Designing a minibinder against a NIPSNAP domain-containing protein

The target is a NIPSNAP domain-containing protein from an Actinomycetota bacterium, possibly just one domain of it.

Target sequence: MTRIADVDYYEPKPGQAMAMLGQFAEAKALMIKAGASEVVVAQSQGGTSPGTFVFQVQYESGATFGATVDGLTTNQAWMEFWARISENPTATLVRHEMFTGVDI

Starting minibinder: SSENSFEIDFPGADLSIEYKGPGQHRYFTPKALREAMRAIQKLNLEEAKKVLEKVRKALQILKKSKEPEDAELKFYLYLIFVELTHEILRVANQ

All structures and binding outcomes here are computed predictions, not measurements.

What happens with Y78F? In the starting design, our first reference, Tyr78 on the binder's third helix rests against the target's helical Phe65, Gly66, Val69 and Asp70, and hydrogen bonds to Asp70.

Result: Predicted binding is essentially unchanged, so the reference stays. Phenylalanine keeps the same neighbors without the hydrogen bond, suggesting that the hydroxyl is dispensable.

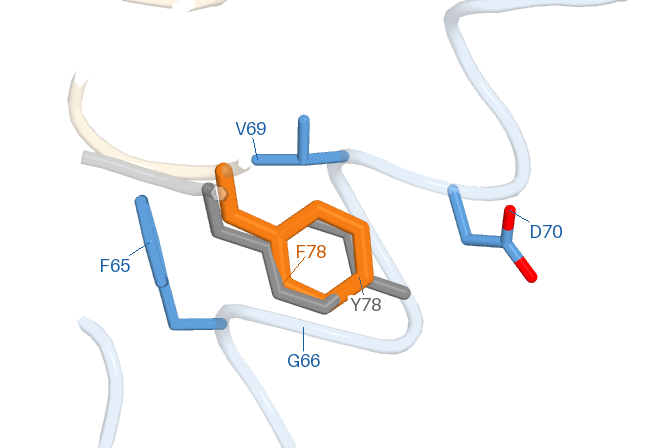
Y78F near target Phe65, Gly66, Val69 and Asp70, with the old side chain gray, the new one orange and the target's residues blue. Throughout, dashed lines are the polar contacts of just the one model drawn; only those that persist from model to model count as bonds in the text.

How does V82M fare? Binder Val82, a turn further along, touches the target's Phe65 and Met98.

Result: The design ties with the reference in silico and is set aside. Methionine keeps Phe65 and trades Met98 for Val69, apparently one nonpolar contact for a comparable one.

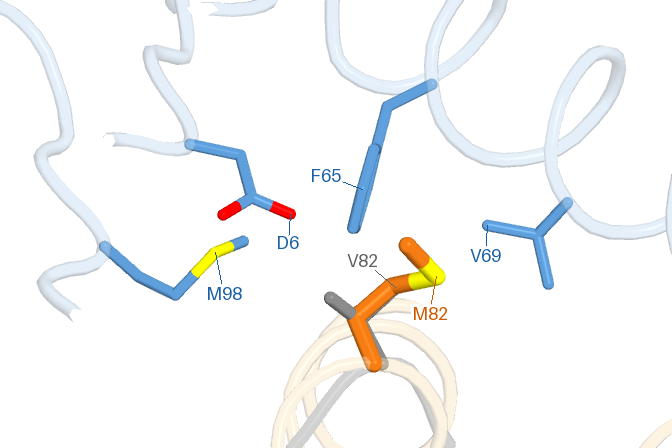
V82M beside target Phe65, Val69 and Met98.

What does Y78T do? It puts a small, branched side chain in place of the binder ring that spans target Phe65, Gly66, Val69 and Asp70.

Result: The predicted effect is neutral, and tyrosine stays. Threonine reaches only Phe65 and Val69, while binder Lys74 forms a salt bridge with target Asp70, which may compensate. An aromatic ring seems optional here.

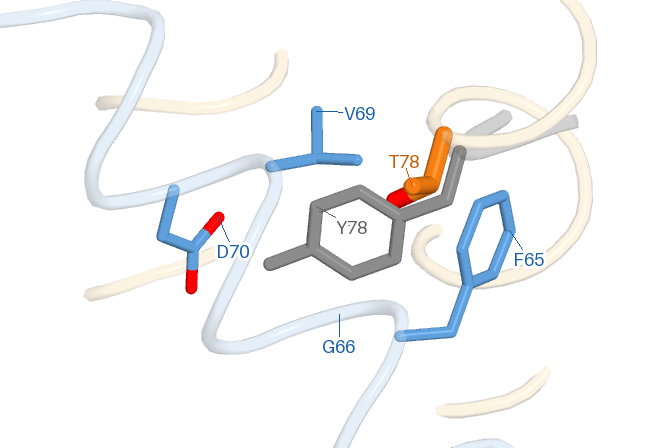
Y78T with target Phe65, Gly66, Val69 and Asp70.

And F81Q? The binder's Phe81 lies against Val69 and Thr73 on the same target helix.

Result: This replacement is predicted to diminish binding sharply and is discarded. The binder can no longer be placed reliably, so there are no new contacts to read. A polar amide is probably a poor substitute for a hydrophobic ring on this largely nonpolar patch.

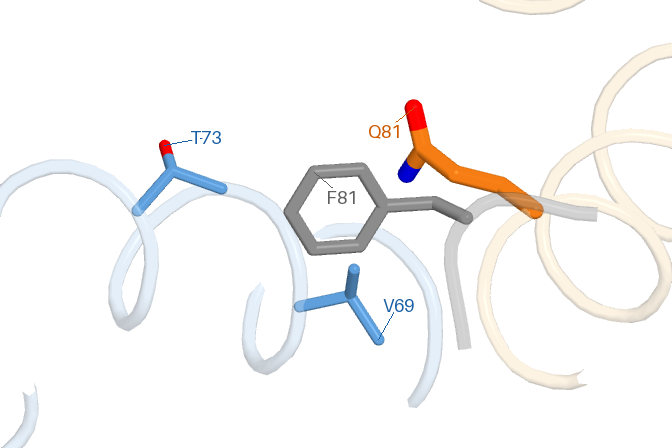
F81Q with target Val69 and Thr73.

What comes of T85S, which removes a methyl group? Binder Thr85 only grazes the target's Trp82.

Result: It performs on a par with the reference in silico and is not kept. Serine settles against Trp82 despite being smaller, so the methyl seems to add little.

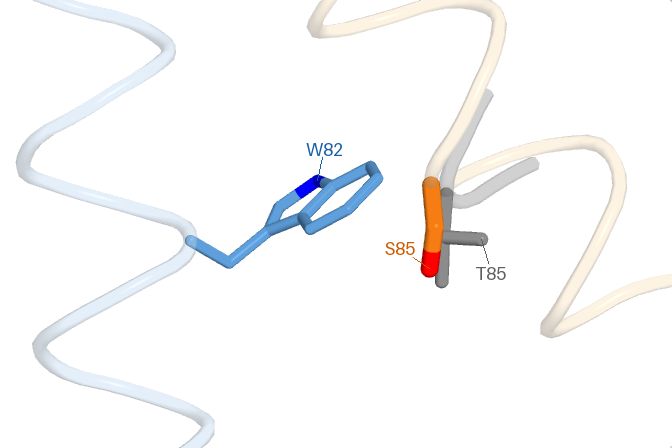
T85S next to target Trp82.

How about N93S? Asn93, at the end of the binder's third helix, touches Pro89 in a target loop.

Result: The predicted effect is strongly positive, and this design becomes the reference. Ser93 keeps Pro89, contacts target Thr92, hydrogen bonds through its backbone to target Lys13 and Thr92, and bonds to the backbone of target Leu93. Elsewhere, binder Phe81 reaches target Trp78, binder Thr85 makes a backbone hydrogen bond to target Trp82, and binder Arg90 meets target Leu93. The shorter side chain likely lets the helix end sit closer to the target's strand.

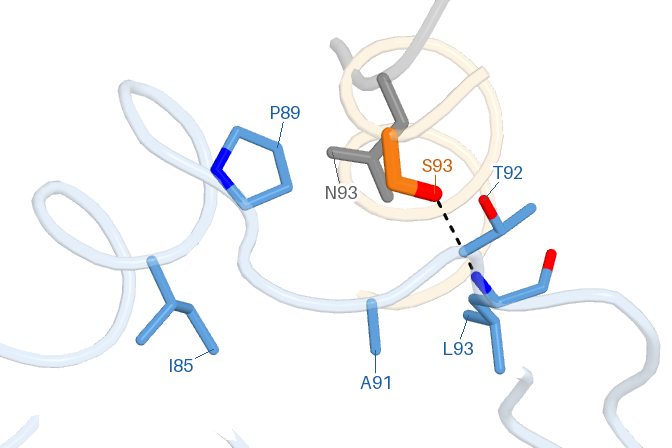
N93S among target Ile85, Pro89, Ala91, Thr92 and Leu93.

What is the effect of H86Y? Binder His86 faces the target's strands, hydrogen bonding to Asp8 and touching Leu93 and His96.

Result: The design underperforms by a wide margin in silico, so histidine stays. Tyrosine keeps those partners and adds a hydrogen bond to target Asp6. The contacts do not explain the drop, a reminder that extra bonds need not mean a better design.

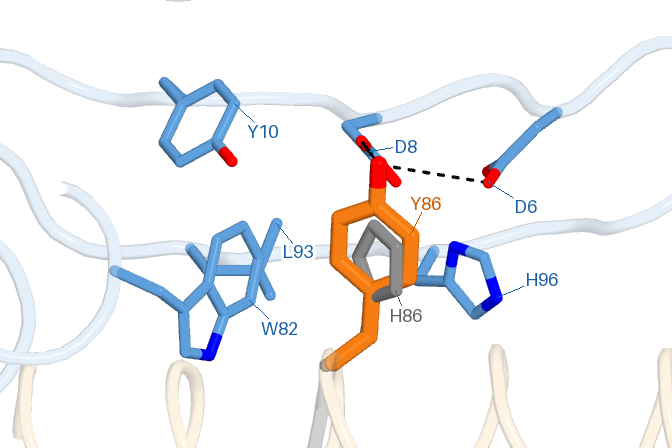
H86Y with target Asp6, Asp8, Leu93 and His96.

What does adding a hydroxyl with F75Y do? Early in the binder's third helix, Phe75 contacts the target's Ile4 and Phe65.

Result: The replacement is predicted to boost binding and joins Ser93 in the reference. Tyr75 touches only Phe65, while Arg56, on the binder's second helix, gains a hydrogen bond to the backbone of target Thr73. The benefit may come from a small shift in how the binder sits, since the tyrosine itself finds no new partner.

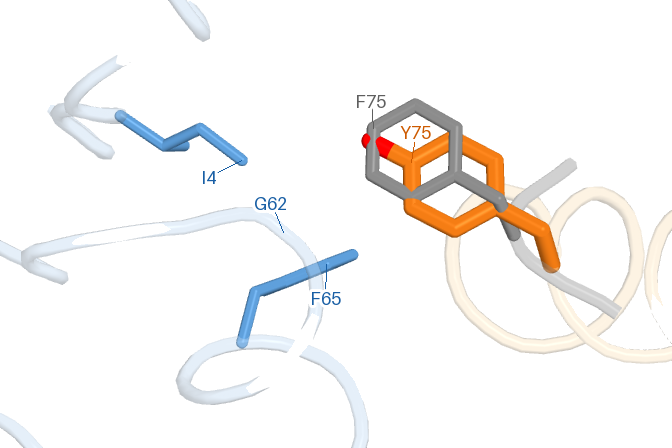
F75Y near target Ile4, Gly62 and Phe65.

What about R90K, exchanging one positive side chain for another? Binder Arg90 leans on the target's Leu93.

Result: Predicted binding holds steady, and arginine remains. Lysine makes the same contact, presumably through the carbon chain that both residues offer.

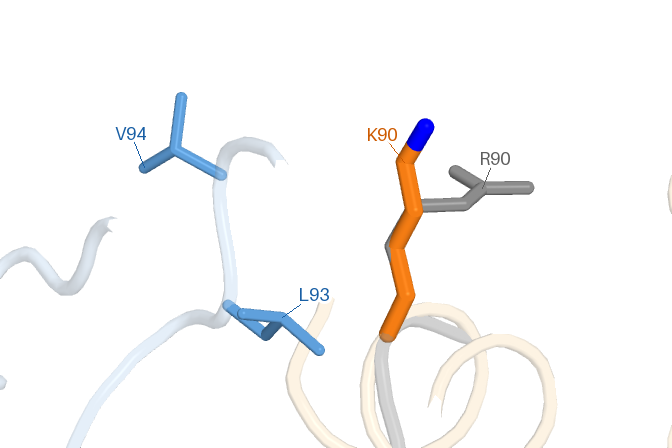
R90K beside target Leu93 and Val94.

How do V82L and R90Q behave together? Binder Val82 touches target Phe65 and Met98, and binder Arg90 touches target Leu93.

Result: The predicted effect is negative, and neither is kept. Leu82 adds target Val69 to the valine's partners, and Gln90 retains Leu93. Binder Lys63 also gains a salt bridge with target Asp70, and binder His86 meets target Trp82. These gains do not account for the decline, and this design cannot separate the two replacements.

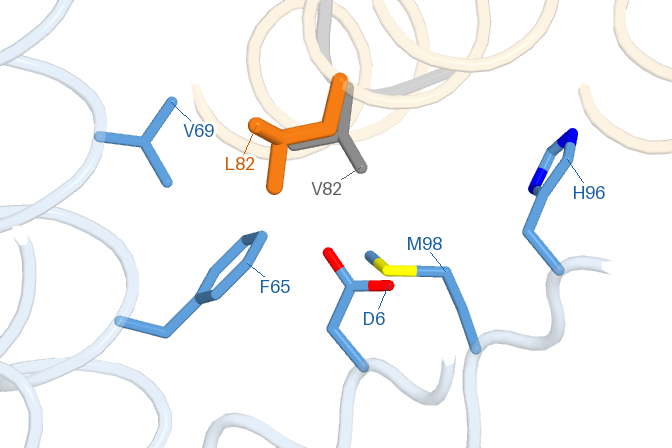
V82L among target Phe65, Val69, His96 and Met98.

What follows from pairing Y78R with I88V? Binder Tyr78 covers target Phe65, Gly66 and Val69 and hydrogen bonds to Asp70, while binder Ile88 rests on target Trp82.

Result: The pair outperforms the reference in silico, and both are carried forward. Arg78 still lies along Phe65, Gly66 and Val69, and now forms a salt bridge with Asp70. Val88 leaves Trp82 and just brushes target Ser86, while binder Leu59 gains target Thr73. Arginine's long stem and charged tip plausibly suit a nonpolar patch bordered by an acid, though neither replacement is tested alone.

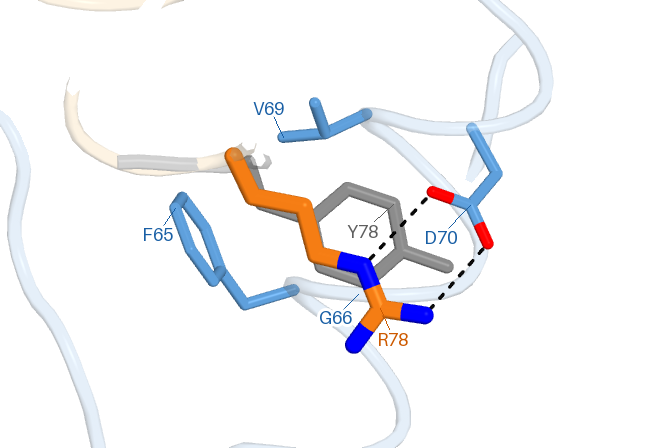
Y78R with target Phe65, Gly66, Val69 and Asp70.

What about K63I with Q94K? Lys63, on the binder's second helix, now only skims target Asp70, Thr73 and Thr74. The binder's terminal Gln94 is similarly loose against target Lys13, Thr92 and Leu93.

Result: There is no appreciable predicted effect, and the reference stands. Ile63 contacts Asp70, Lys94 stays at the fringe of Lys13, and binder Val82 picks up target Val69. Both replaced positions look peripheral.

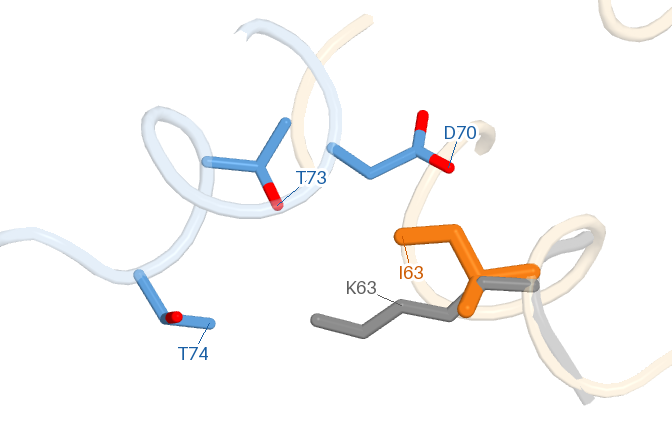
K63I near target Asp70, Thr73 and Thr74.

How does R90Y compare? It puts an aromatic ring where binder Arg90 meets target Leu93.

Result: The design matches the reference in silico and is not adopted. Tyrosine also rests on Leu93, and binder Val82 touches target Met98. A positive charge appears unnecessary at position 90.

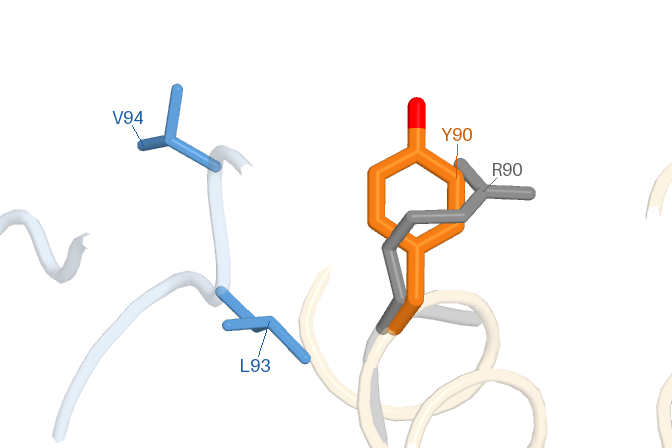
R90Y beside target Leu93 and Val94.

What happens when H86Y is combined with A92T? Binder His86 bonds to target Asp8 and touches Leu93 and His96, while binder Ala92 sits against target Ser86.

Result: Predicted binding stays level, so neither is retained. Tyr86 bonds to target Asp6 and Asp8 and touches Trp82, Leu93 and His96. Thr92 adds a hydrogen bond to the backbone of target Ser86, while binder Arg90 loses target Leu93. The earlier penalty with tyrosine therefore seems to depend on context, and either Thr92 or the intervening replacements could be offsetting it.

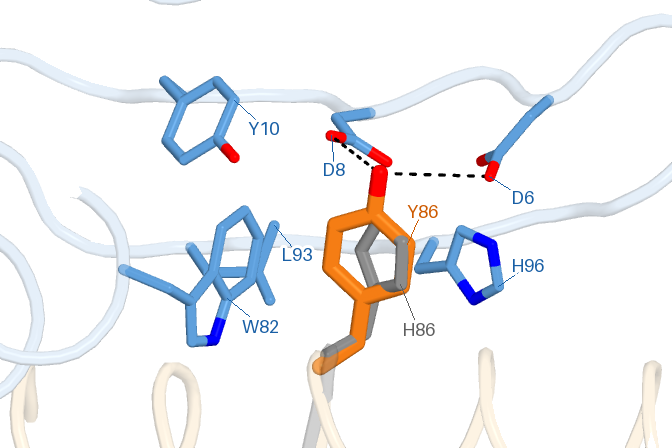
H86Y with target Asp6, Asp8, Trp82, Leu93 and His96.

What does R90Q do alone? Binder Arg90 still has target Leu93 as its partner.

Result: The predicted effect is negligible, and arginine stays. Glutamine keeps Leu93 and hydrogen bonds to the backbone of target Val94, while binder Leu52 and Val88 reach target Trp82. This points toward V82L as the cause of the earlier pair's decline, although the reference has changed since then.

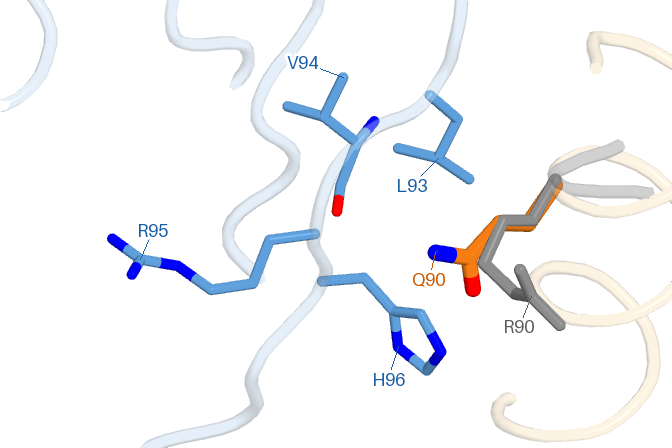
R90Q along target Leu93, Val94, Arg95 and His96.

And E83D, which shortens an acidic side chain by one carbon? Binder Glu83 hydrogen bonds to the target's His96.

Result: The design draws even in silico and is set aside. Aspartate loses the bond and hardly reaches His96, so that bond probably contributes little.

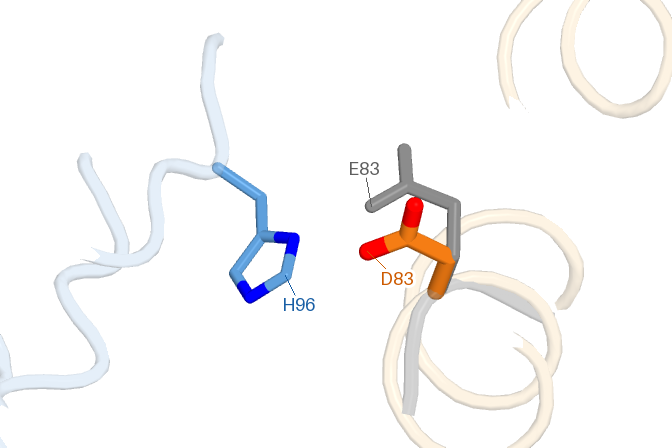
E83D facing target His96.

How does F81M fare? The ring of binder Phe81 now contacts target Val69, Thr73 and Trp78.

Result: Predicted binding is about the same, and phenylalanine remains. Methionine keeps Thr73 and Trp78 and exchanges Val69 for Leu72, while binder Lys63 gains hydrogen bonds to target Thr73 and the Asp70 backbone. Set against the glutamine design, this suggests that hydrophobic character matters more here than the ring itself.

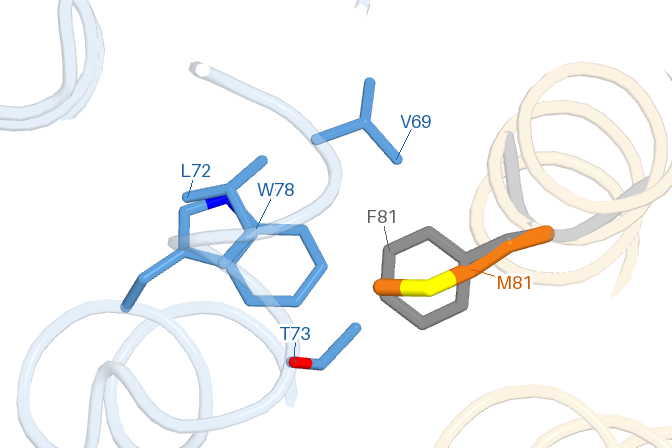
F81M among target Val69, Leu72, Thr73 and Trp78.

The best design overall carries F75Y, Y78R, I88V and N93S. It far outperforms the start in silico, and its interface is predicted with confidence.

Final minibinder: SSENSFEIDFPGADLSIEYKGPGQHRYFTPKALREAMRAIQKLNLEEAKKVLEKVRKALQILKKSKEPEDAELKYYLRLIFVELTHEVLRVASQ

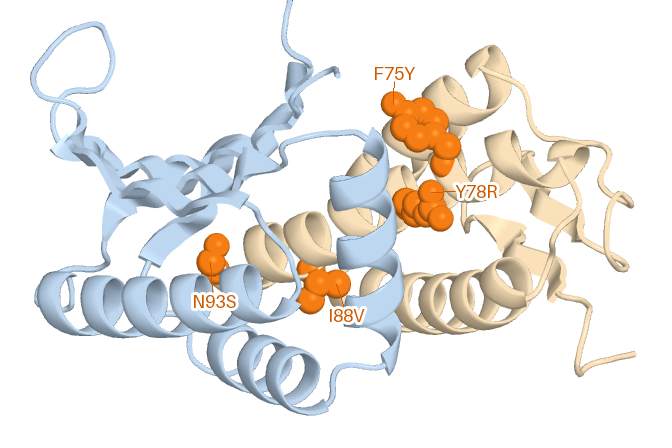
The final complex, with the target pale blue, the binder pale orange and side chains that differ from the start as orange spheres.

The predictions favor a binder that lays one helix across the target's helices and neighboring strands. Binder Leu79 and Val82 cover target Phe65, and position 81 wants a sizeable hydrophobic residue, phenylalanine or methionine, against target Thr73 and Trp78. Binder Thr85 meets target Trp78 and Trp82, while binder Leu89 fits among target Tyr10, Trp82, Ile85 and Leu93. From the second helix, Arg56, Leu59 and Gln60 gather around target Thr73.

At the helix end, the clearest preference is for a small serine at binder position 93, with hydrogen bonds to target Lys13, Thr92 and Leu93. Tyrosine is favored over phenylalanine at binder position 75, and so is the pairing of Val88 with an Arg78 that reaches target Asp70. Histidine is the safer choice at binder position 86, facing target Asp8.

Binder position 90 accepts varied side chains, and positions 63, 83, 85 and 94 tolerate the replacements tried. The predictions argue against glutamine at binder position 81, and for caution with tyrosine at 86 and leucine at 82, even where they add contacts.